# Fitting an antibody to the helices and loop of CHCHD7

How can one binder suit both oily and charged chemistry? This site on human CHCHD7 combines helices bearing aromatic and aliphatic side chains with a short loop surrounded by charges of both signs. An antibody Fv has to cover the former without leaving the latter buried and unpaired.

Target sequence: MPSVTQRLRDPDINPCLSESDASTRCLDENNYDRERCSTYFLRYKNCRRFWNSIVMQRRKNGVKPFMPTAAERDEILRAVGNMPY

Starting Fv: VH: EVQLVESGAEVKKPGSSVKVSCKASGGTFSSYAISWVRQAPGQGPEWMGMIIPIFGNARYAQKFQGRVTITADDFAGTVYMELSSLRSEDTAMYYCARSDWSKFDYFDVWGKGTTVTVSS VL: QSVLTQPPSVSAAPGQKVTISCSGSSSNIGNNYVNWYQQLPGTAPKLLIYDNNKRPSGIPDRFSGSKSGTSATLGITGLQTGDEANYYCGTWDDWLYTGVVFGGGTKLTVL

Here is the predicted structure of the unmutated complex.
């Protein structure tokens, strides 16, 4: 039976996998001192905000899949130019 | 309004294990950390550990390290706490409690609690 | 033994003010935000104050918090009989306990 951790590592479900890994590493390395990890937390939050807005846009326009594939996400990020998170 | 509901009260024998669940009635755990906190009769609360379900990692109080396991199931919207090698001193009210996942040192929503009684 | 020290009880008349102290160390109160909880008889704890001095929505401003050094204080003004409860401080400890630690509680009686 797949664990919660296994589902969270599925790139089709989690567009923010590297950001969550960075946040977890920061917590582990700093004995859960959340103030030292605030920059990583912010990047994760911004990542989720950005892709949620893309999903809402695609739902409104009837574009499937609503969460872009990994390849589509790479294209979207290139078109944006600067990293939005 | 989100409410947290723990599974029903349990009576256990020393040496056994208990697994308690916590379910959010009006939402998901996607923005939250979930802690387990117990309170023995007439005493203050005691934090046992937490999980951040979006990251899948858990952290345990040193006193409970090796005896407690906290897990989450996103599909079921449920967090579990399992306490092994039970002793009479583990008799307490057990709460799940919620915080923002990035500010996990305080609890803005508490479950109603569930009793675990350990007796011969 | 509770990690954080609180007086076991305080009392005052309706309309009066009380303060409840919470004493810890540099590894907990000294370095971390202090939070306060109210526990009415037969109920779960309820968040009263977070991040030393902030009130959640729905908590009246007659409840206040402050922190100095390794000590924190909960202030309650305009006491009402409905304020009779146990009050607990809590904070993160980044040394021996490596997680959330609580005080043993203070029973408030409104006479």
């Amino acid at each position: 039976m797949p664990s919660v951790t296994q589902r969270l590592r599925d790139p089709d479900i989690n567009p923010c996998l590297s950001e969550s890994d960075a946040s977890t590493r920061c917590l582990d390395e700093n004995n859960y001192d959340r103030e030292r990890c605030s920059t990583y937390f912010l990047r994760y939050k911004n990542c989720r905000r950005f892709w949620n807005s893309i999903v809402m846009q695609r739902r409104k326009n009837g574009v499937k899949p609503f969460m872009p594939t990994a390849a589509e996400r790479d294209e979207i990020l290139r078109a944006v130019g600067n990293m939005p998170y | 309004e989100v409410q947290l509901v723990e599974s029903g009260a349990e009576v256990k024998k020393p040496g056994s294990s208990v697994k308690v669940s916590c379910k959010a009635s009006g939402g998901t755990f996607s923005s939250y950390a979930i802690s387990w906190v117990r309170q023995a009769p007439g005493q203050g609360p005691e934090w046992m550990g937490m999980i951040i379900p979006i990251f899948g990692n858990a952290r345990y109080a040193q006193k409970f390290q090796g005896r407690v396991t906290i897990t989450a199931d996103d599909f079921a919207g449920t967090v579990y706490m399992e306490l092994s090698s039970l002793r009479s001193e583990d008799t307490a009210m057990y709460y799940c409690a919620r915080s923002d996942w990035s500010k996990f040192d305080y609890f803005d929503v508490w479950g109603k609690g569930t009793t675990v009684t350990v007796s011969s | 033994q509770s990690v954080l020290t609180q007086p076991p009880s305080v009392s005052a008349a309706p309309g009066q003010k009380v303060t409840i102290s919470c004493s810890g160390s540099s590894s907990n109160i000294g370095n971390n935000y202090v939070n306060w909880y109210q526990q009415l008889p037969g109920t779960a704890p309820k968040l009263l104050i977070y991040d030393n001095n902030k009130r959640p929505s729905g908590i009246p401003d007659r409840f206040s918090g402050s922190k100095s050094g390794t000590s924190a204080t909960l202030g309650i003004t305009g006491l009402q009989t409905g304020d009779e409860a146990n009050y607990y401080c809590g904070t993160w400890d980044d040394w021996l306990y490596t997680g959330v630690v609580f005080g043993g509680g203070t029973k408030l009686t409104v006479l």

All structures and binding effects described here are computed predictions, not laboratory measurements. H: and L: mark the binder's heavy and light chains, and residues without a prefix belong to the target. Numbering is sequential along each chain. Each step edits the baseline, the best design so far.

## The aromatic contacts around Y32

Step 1. What happens with H:G56Q/H:F104V, in CDR-H2 and CDR-H3?

Result: a large predicted loss, so the baseline stays. H:G56 only grazes L8, whereas H:F104 rests against L27, Y32 and R34. The variant cannot be placed reliably. Valine may be too short to replace the ring, or CDR-H2 may need glycine's flexibility.

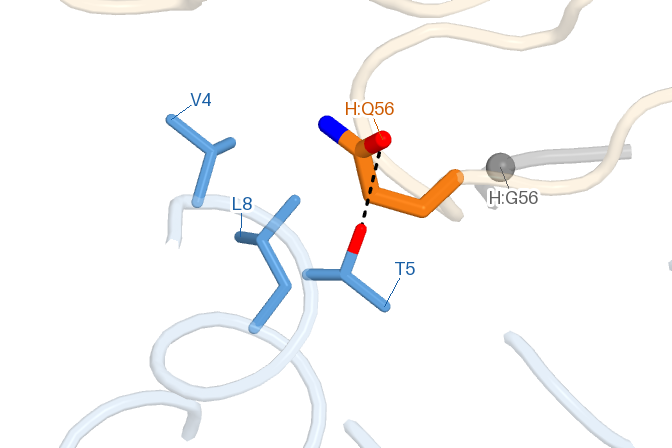
H:G56Q near V4, T5 and L8, with the old side chain gray, the new one orange and target residues blue. Each close-up shows one of several predicted models, with close polar atoms joined by dashes; some don't hold up in repeat predictions, and the text doesn't count them.

Step 2. How does H:K103N/L:W92F, in CDR-H3 and CDR-L3, fare?

Result: the pair is predicted to be very harmful and is dropped. H:K103 lies against R34 despite their like charges, and L:W92 contacts Y32. Any relief of repulsion may be outweighed by shrinking the tryptophan, but there is no dependable structure to check.

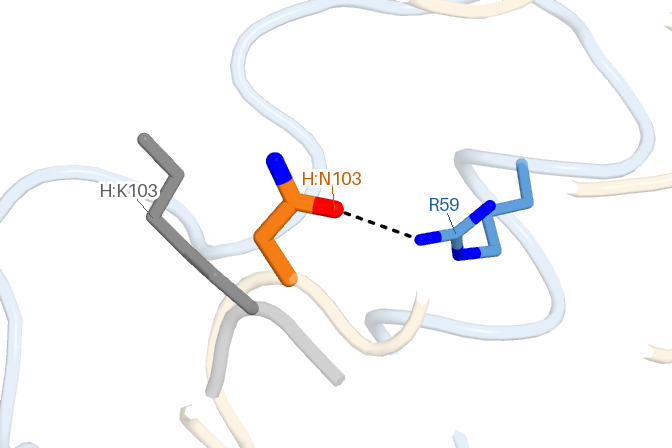
H:K103N, shown with the target's R59.

Step 3. What about H:N57L/H:R59Q in CDR-H2, together with L:W92L?

Result: a large predicted loss, and the baseline stands. All three original residues touch Y32, H:N57 through a hydrogen bond. H:N57 also meets T24, and H:R59 hydrogen-bonds to N31. The variant's placement is uncertain, plausibly because so much around Y32 changes at once.

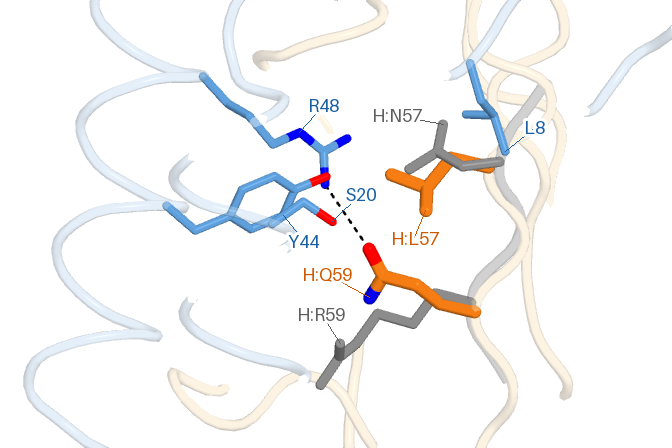
H:N57L/H:R59Q, shown with L8, S20, Y44 and R48.

Step 4. What does H:R59D/H:F104K/L:W92Y do?

Result: it is predicted to be severely harmful and is discarded. Among these neighbours of Y32, one reverses its charge, one trades a hydrophobic ring for a charge, and one gets a smaller ring. No convincing complex emerges, and the effects cannot be separated.

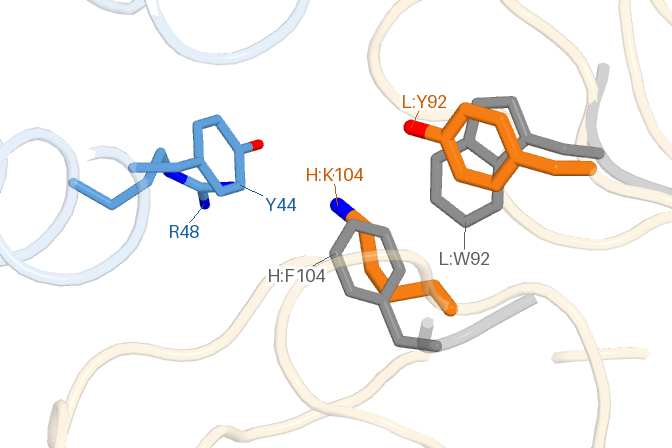
H:F104K/L:W92Y, shown with Y44 and R48.

## The polar stretch from D28 to E35

Step 5. What follows from H:R59K with L:D94R/L:T98A in CDR-L3?

Result: a predicted gain, and all three edits enter the baseline. H:K59 keeps arginine's hydrogen bond to N31 and its contact with Y32. L:A98, like the threonine, only brushes N31. L:D94 also hardly reaches N31, but L:R94 forms salt bridges with D33 and E35. Offering this acidic pair a positive charge is the likeliest explanation, although that edit is not tested alone.

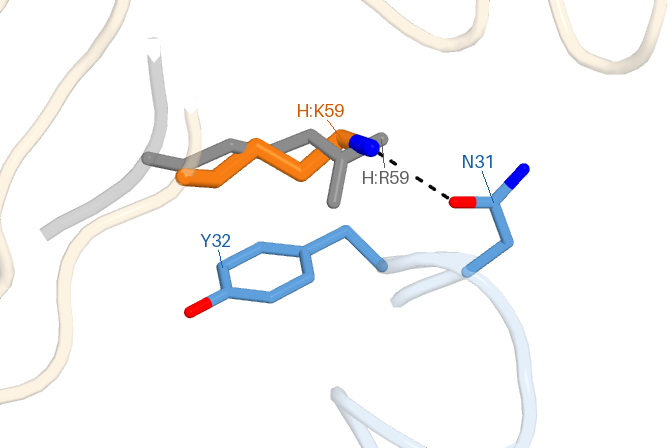
H:R59K beside N31 and Y32.

Step 6. Does L:W95L, next along CDR-L3, matter?

Result: it is predicted to be harmless, but brings no advantage and is not kept. Neither hydrophobic residue makes a lasting target contact. L:R94 loses its bridge to E35, which suggests that this particular bridge is dispensable.

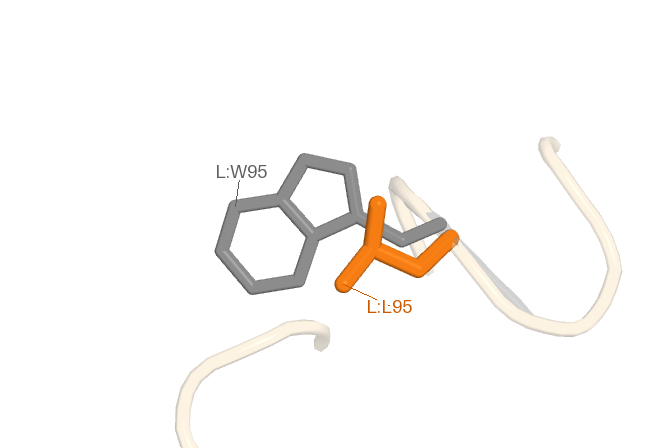
L:W95L, with no target residue near enough to draw.

Step 7. What if the edit is L:W95S?

Result: serine is predicted to be helpful and is carried forward. Where tryptophan has no steady partner, L:S95 makes a backbone hydrogen bond to N31. L:L96 gains one too, while H:K59 loses its bond to N31. A polar residue here may let the loop settle against the target.

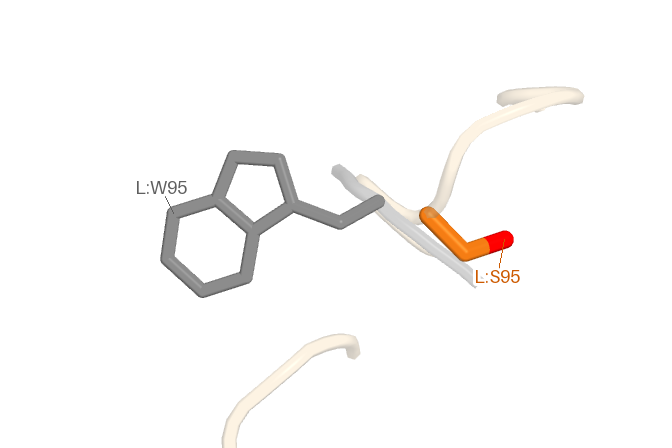
L:W95S, with no target residue in view.

Step 8. How does H:N57Y fare in CDR-H2?

Result: probably a predicted loss, so asparagine stays. In this baseline it touches T24 and hydrogen-bonds to D28 and Y32. Tyrosine preserves these contacts and adds packing, but H:M50 and H:F104 both lose Y32. The larger ring may displace its neighbours.

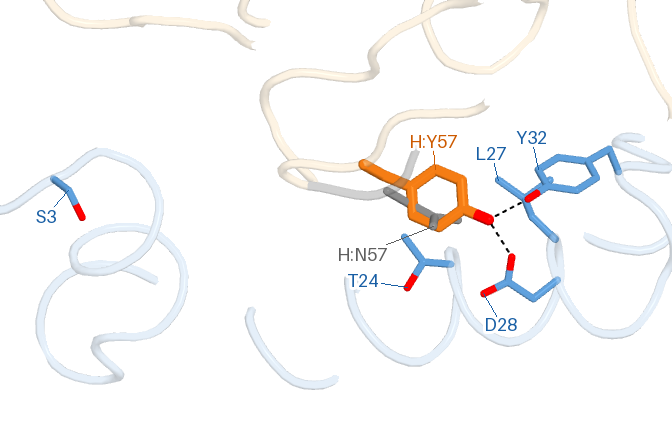
H:N57Y among S3, T24, L27, D28 and Y32.

## The CDRs facing N31, Y32 and R34

Step 9. What does H:S99N do at the base of CDR-H3?

Result: a large predicted loss, and the edit is set aside. Neither residue contacts the target consistently, yet the binder shifts. H:F55 leaves S20, S23 and Y44 for T24 and L27. The contacts do not explain what triggers this movement.

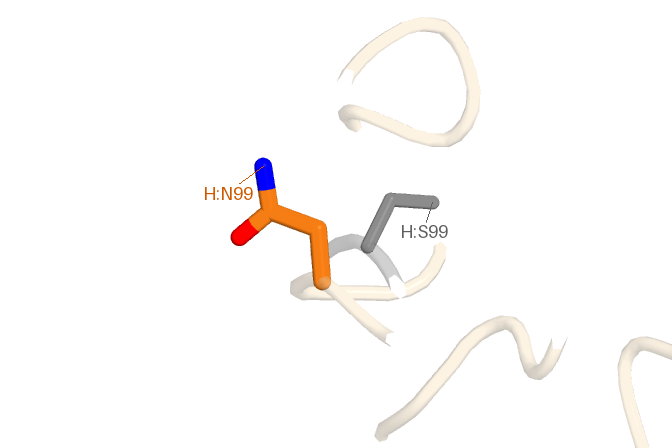
H:S99N, with no target residue close enough to show.

Step 10. What comes of L:S95H in CDR-L3?

Result: essentially no predicted change, so serine remains. Histidine keeps the backbone hydrogen bond to N31, although H:M50 loses Y32. Both polar residues support this bond, while tryptophan and leucine do not, so polarity may matter more than small size.

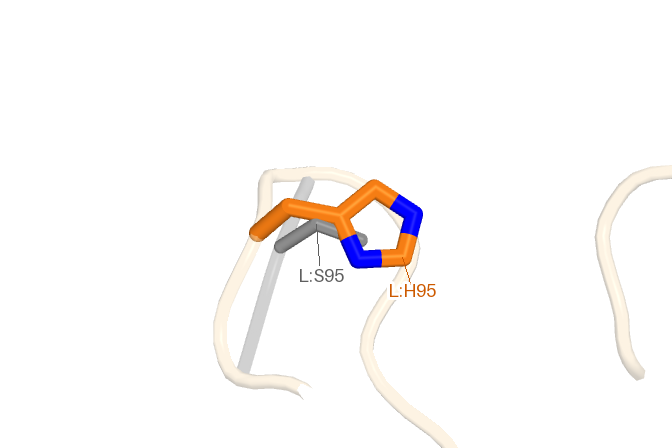
L:S95H, with no target residue drawn.

Step 11. What happens with H:S99D?

Result: a predicted gain, making this the baseline. Serine has no stable contact, whereas aspartate forms a salt bridge with R34. The like-charged H:K103 also stops crowding R34. Elsewhere, H:N57 trades its bond to D28 for more contact with Y32. Since the similarly sized asparagine fares so poorly, the negative charge is the likely benefit.

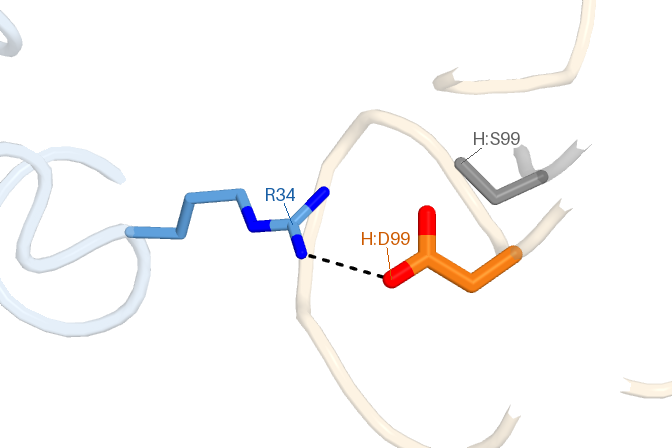
H:S99D beside R34.

Step 12. What is the effect of H:A58W in CDR-H2?

Result: it is predicted to be harmful, and alanine stays. Alanine scarcely meets Y32, while tryptophan makes a backbone hydrogen bond to it. However, H:N57 loses its own backbone bond to Y32, H:M50 leaves that ring, and framework residue H:D73 leaves V4. Accommodating the bulk seems to cost more than the new contacts return.

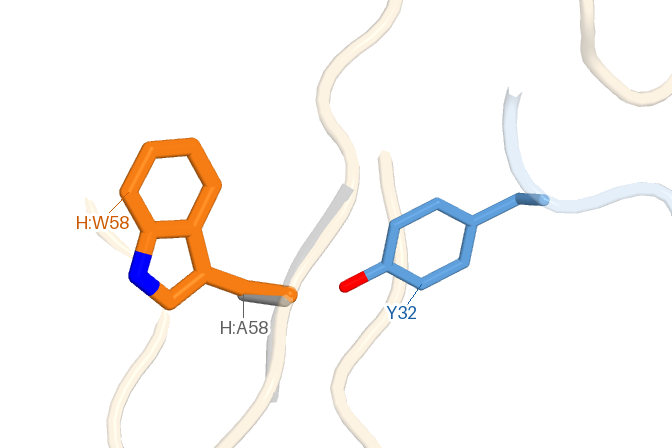
H:A58W beside Y32.

## The helical face at Y44

Step 13. How does H:I54W/H:F104Y/L:W92H, spanning three CDRs, fare?

Result: a large predicted loss, leaving the baseline unchanged. Beforehand, H:I54 lies against Y44 and L:W92 against Y32, while H:F104 by now only skims R34. The variant has no reliable placement. Crowding at Y44 or reduced cover of Y32 could each contribute.

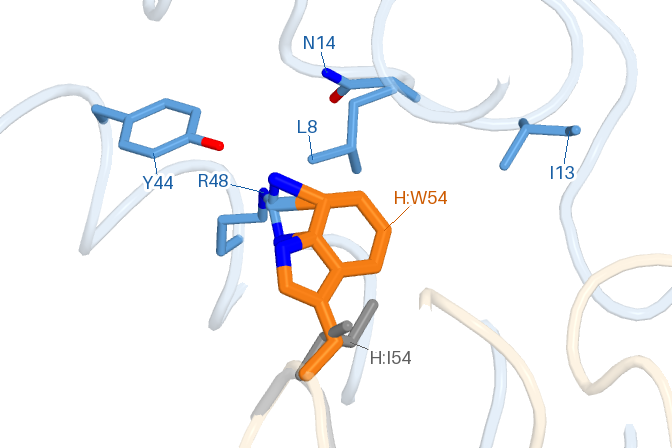
H:I54W, shown with L8, I13, N14, Y44 and R48.

Step 14. What about H:I54W/H:D99E/H:F104Q?

Result: the set is predicted to be very harmful and is not adopted. H:W54 still contacts Y44, H:E99 still bridges to R34, and H:Q104 adds a backbone hydrogen bond to R34. But H:F55 loses T24 while gaining L27 and F41, and H:N57 loses its packing and backbone bond with Y32. The altered shapes may disturb the wider fit, though no single edit can be blamed.

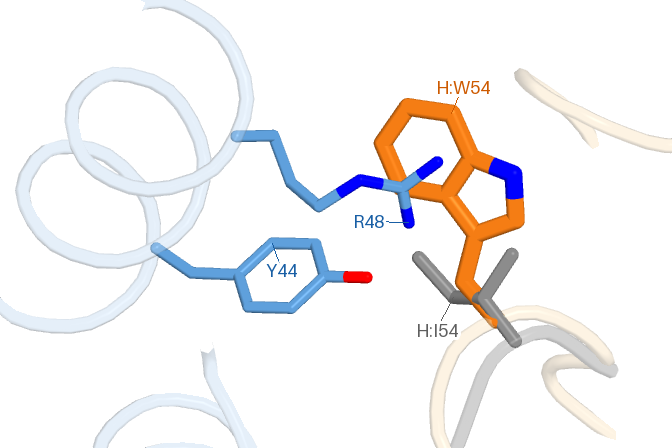
H:I54W near Y44 and R48.

## The interface as a whole

The best design comes from step 11 and carries H:R59K/H:S99D/L:D94R/L:W95S/L:T98A. It shows a large predicted gain over the start, with a confidently modelled interface.

Final Fv: VH: EVQLVESGAEVKKPGSSVKVSCKASGGTFSSYAISWVRQAPGQGPEWMGMIIPIFGNAKYAQKFQGRVTITADDFAGTVYMELSSLRSEDTAMYYCARDDWSKFDYFDVWGKGTTVTVSS VL: QSVLTQPPSVSAAPGQKVTISCSGSSSNIGNNYVNWYQQLPGTAPKLLIYDNNKRPSGIPDRFSGSKSGTSATLGITGLQTGDEANYYCGTWDRSLYAGVVFGGGTKLTVL

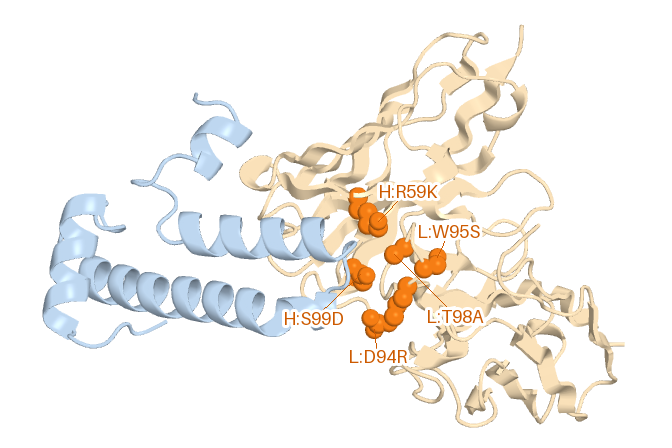
The final complex, with the target pale blue, the binder pale orange and side chains that differ from the start as orange spheres.

The predictions favor matched charges: aspartate at H:99 for R34 and, less directly established, arginine at L:94 for D33 and E35. They also favor a polar residue, serine or histidine, at L:95, where CDR-L3 makes backbone hydrogen bonds to N31.

These contacts flank Y32, which is enclosed by H:M50, H:N57, H:K59 and the broad ring of L:W92. On the helices, hydrophobic H:I54, H:F55 and H:W101 cover Y44, while H:W101 and H:S102 engage F41 and K45. Framework residues H:D73 and H:F75 meet R7.

The predictions argue against asparagine at H:99, tryptophan at H:58 and probably tyrosine at H:57. Keeping H:I54, H:F104 and L:W92 also looks prudent, although their replacements appear only in combinations. Throughout, a new contact has to be weighed against those it displaces.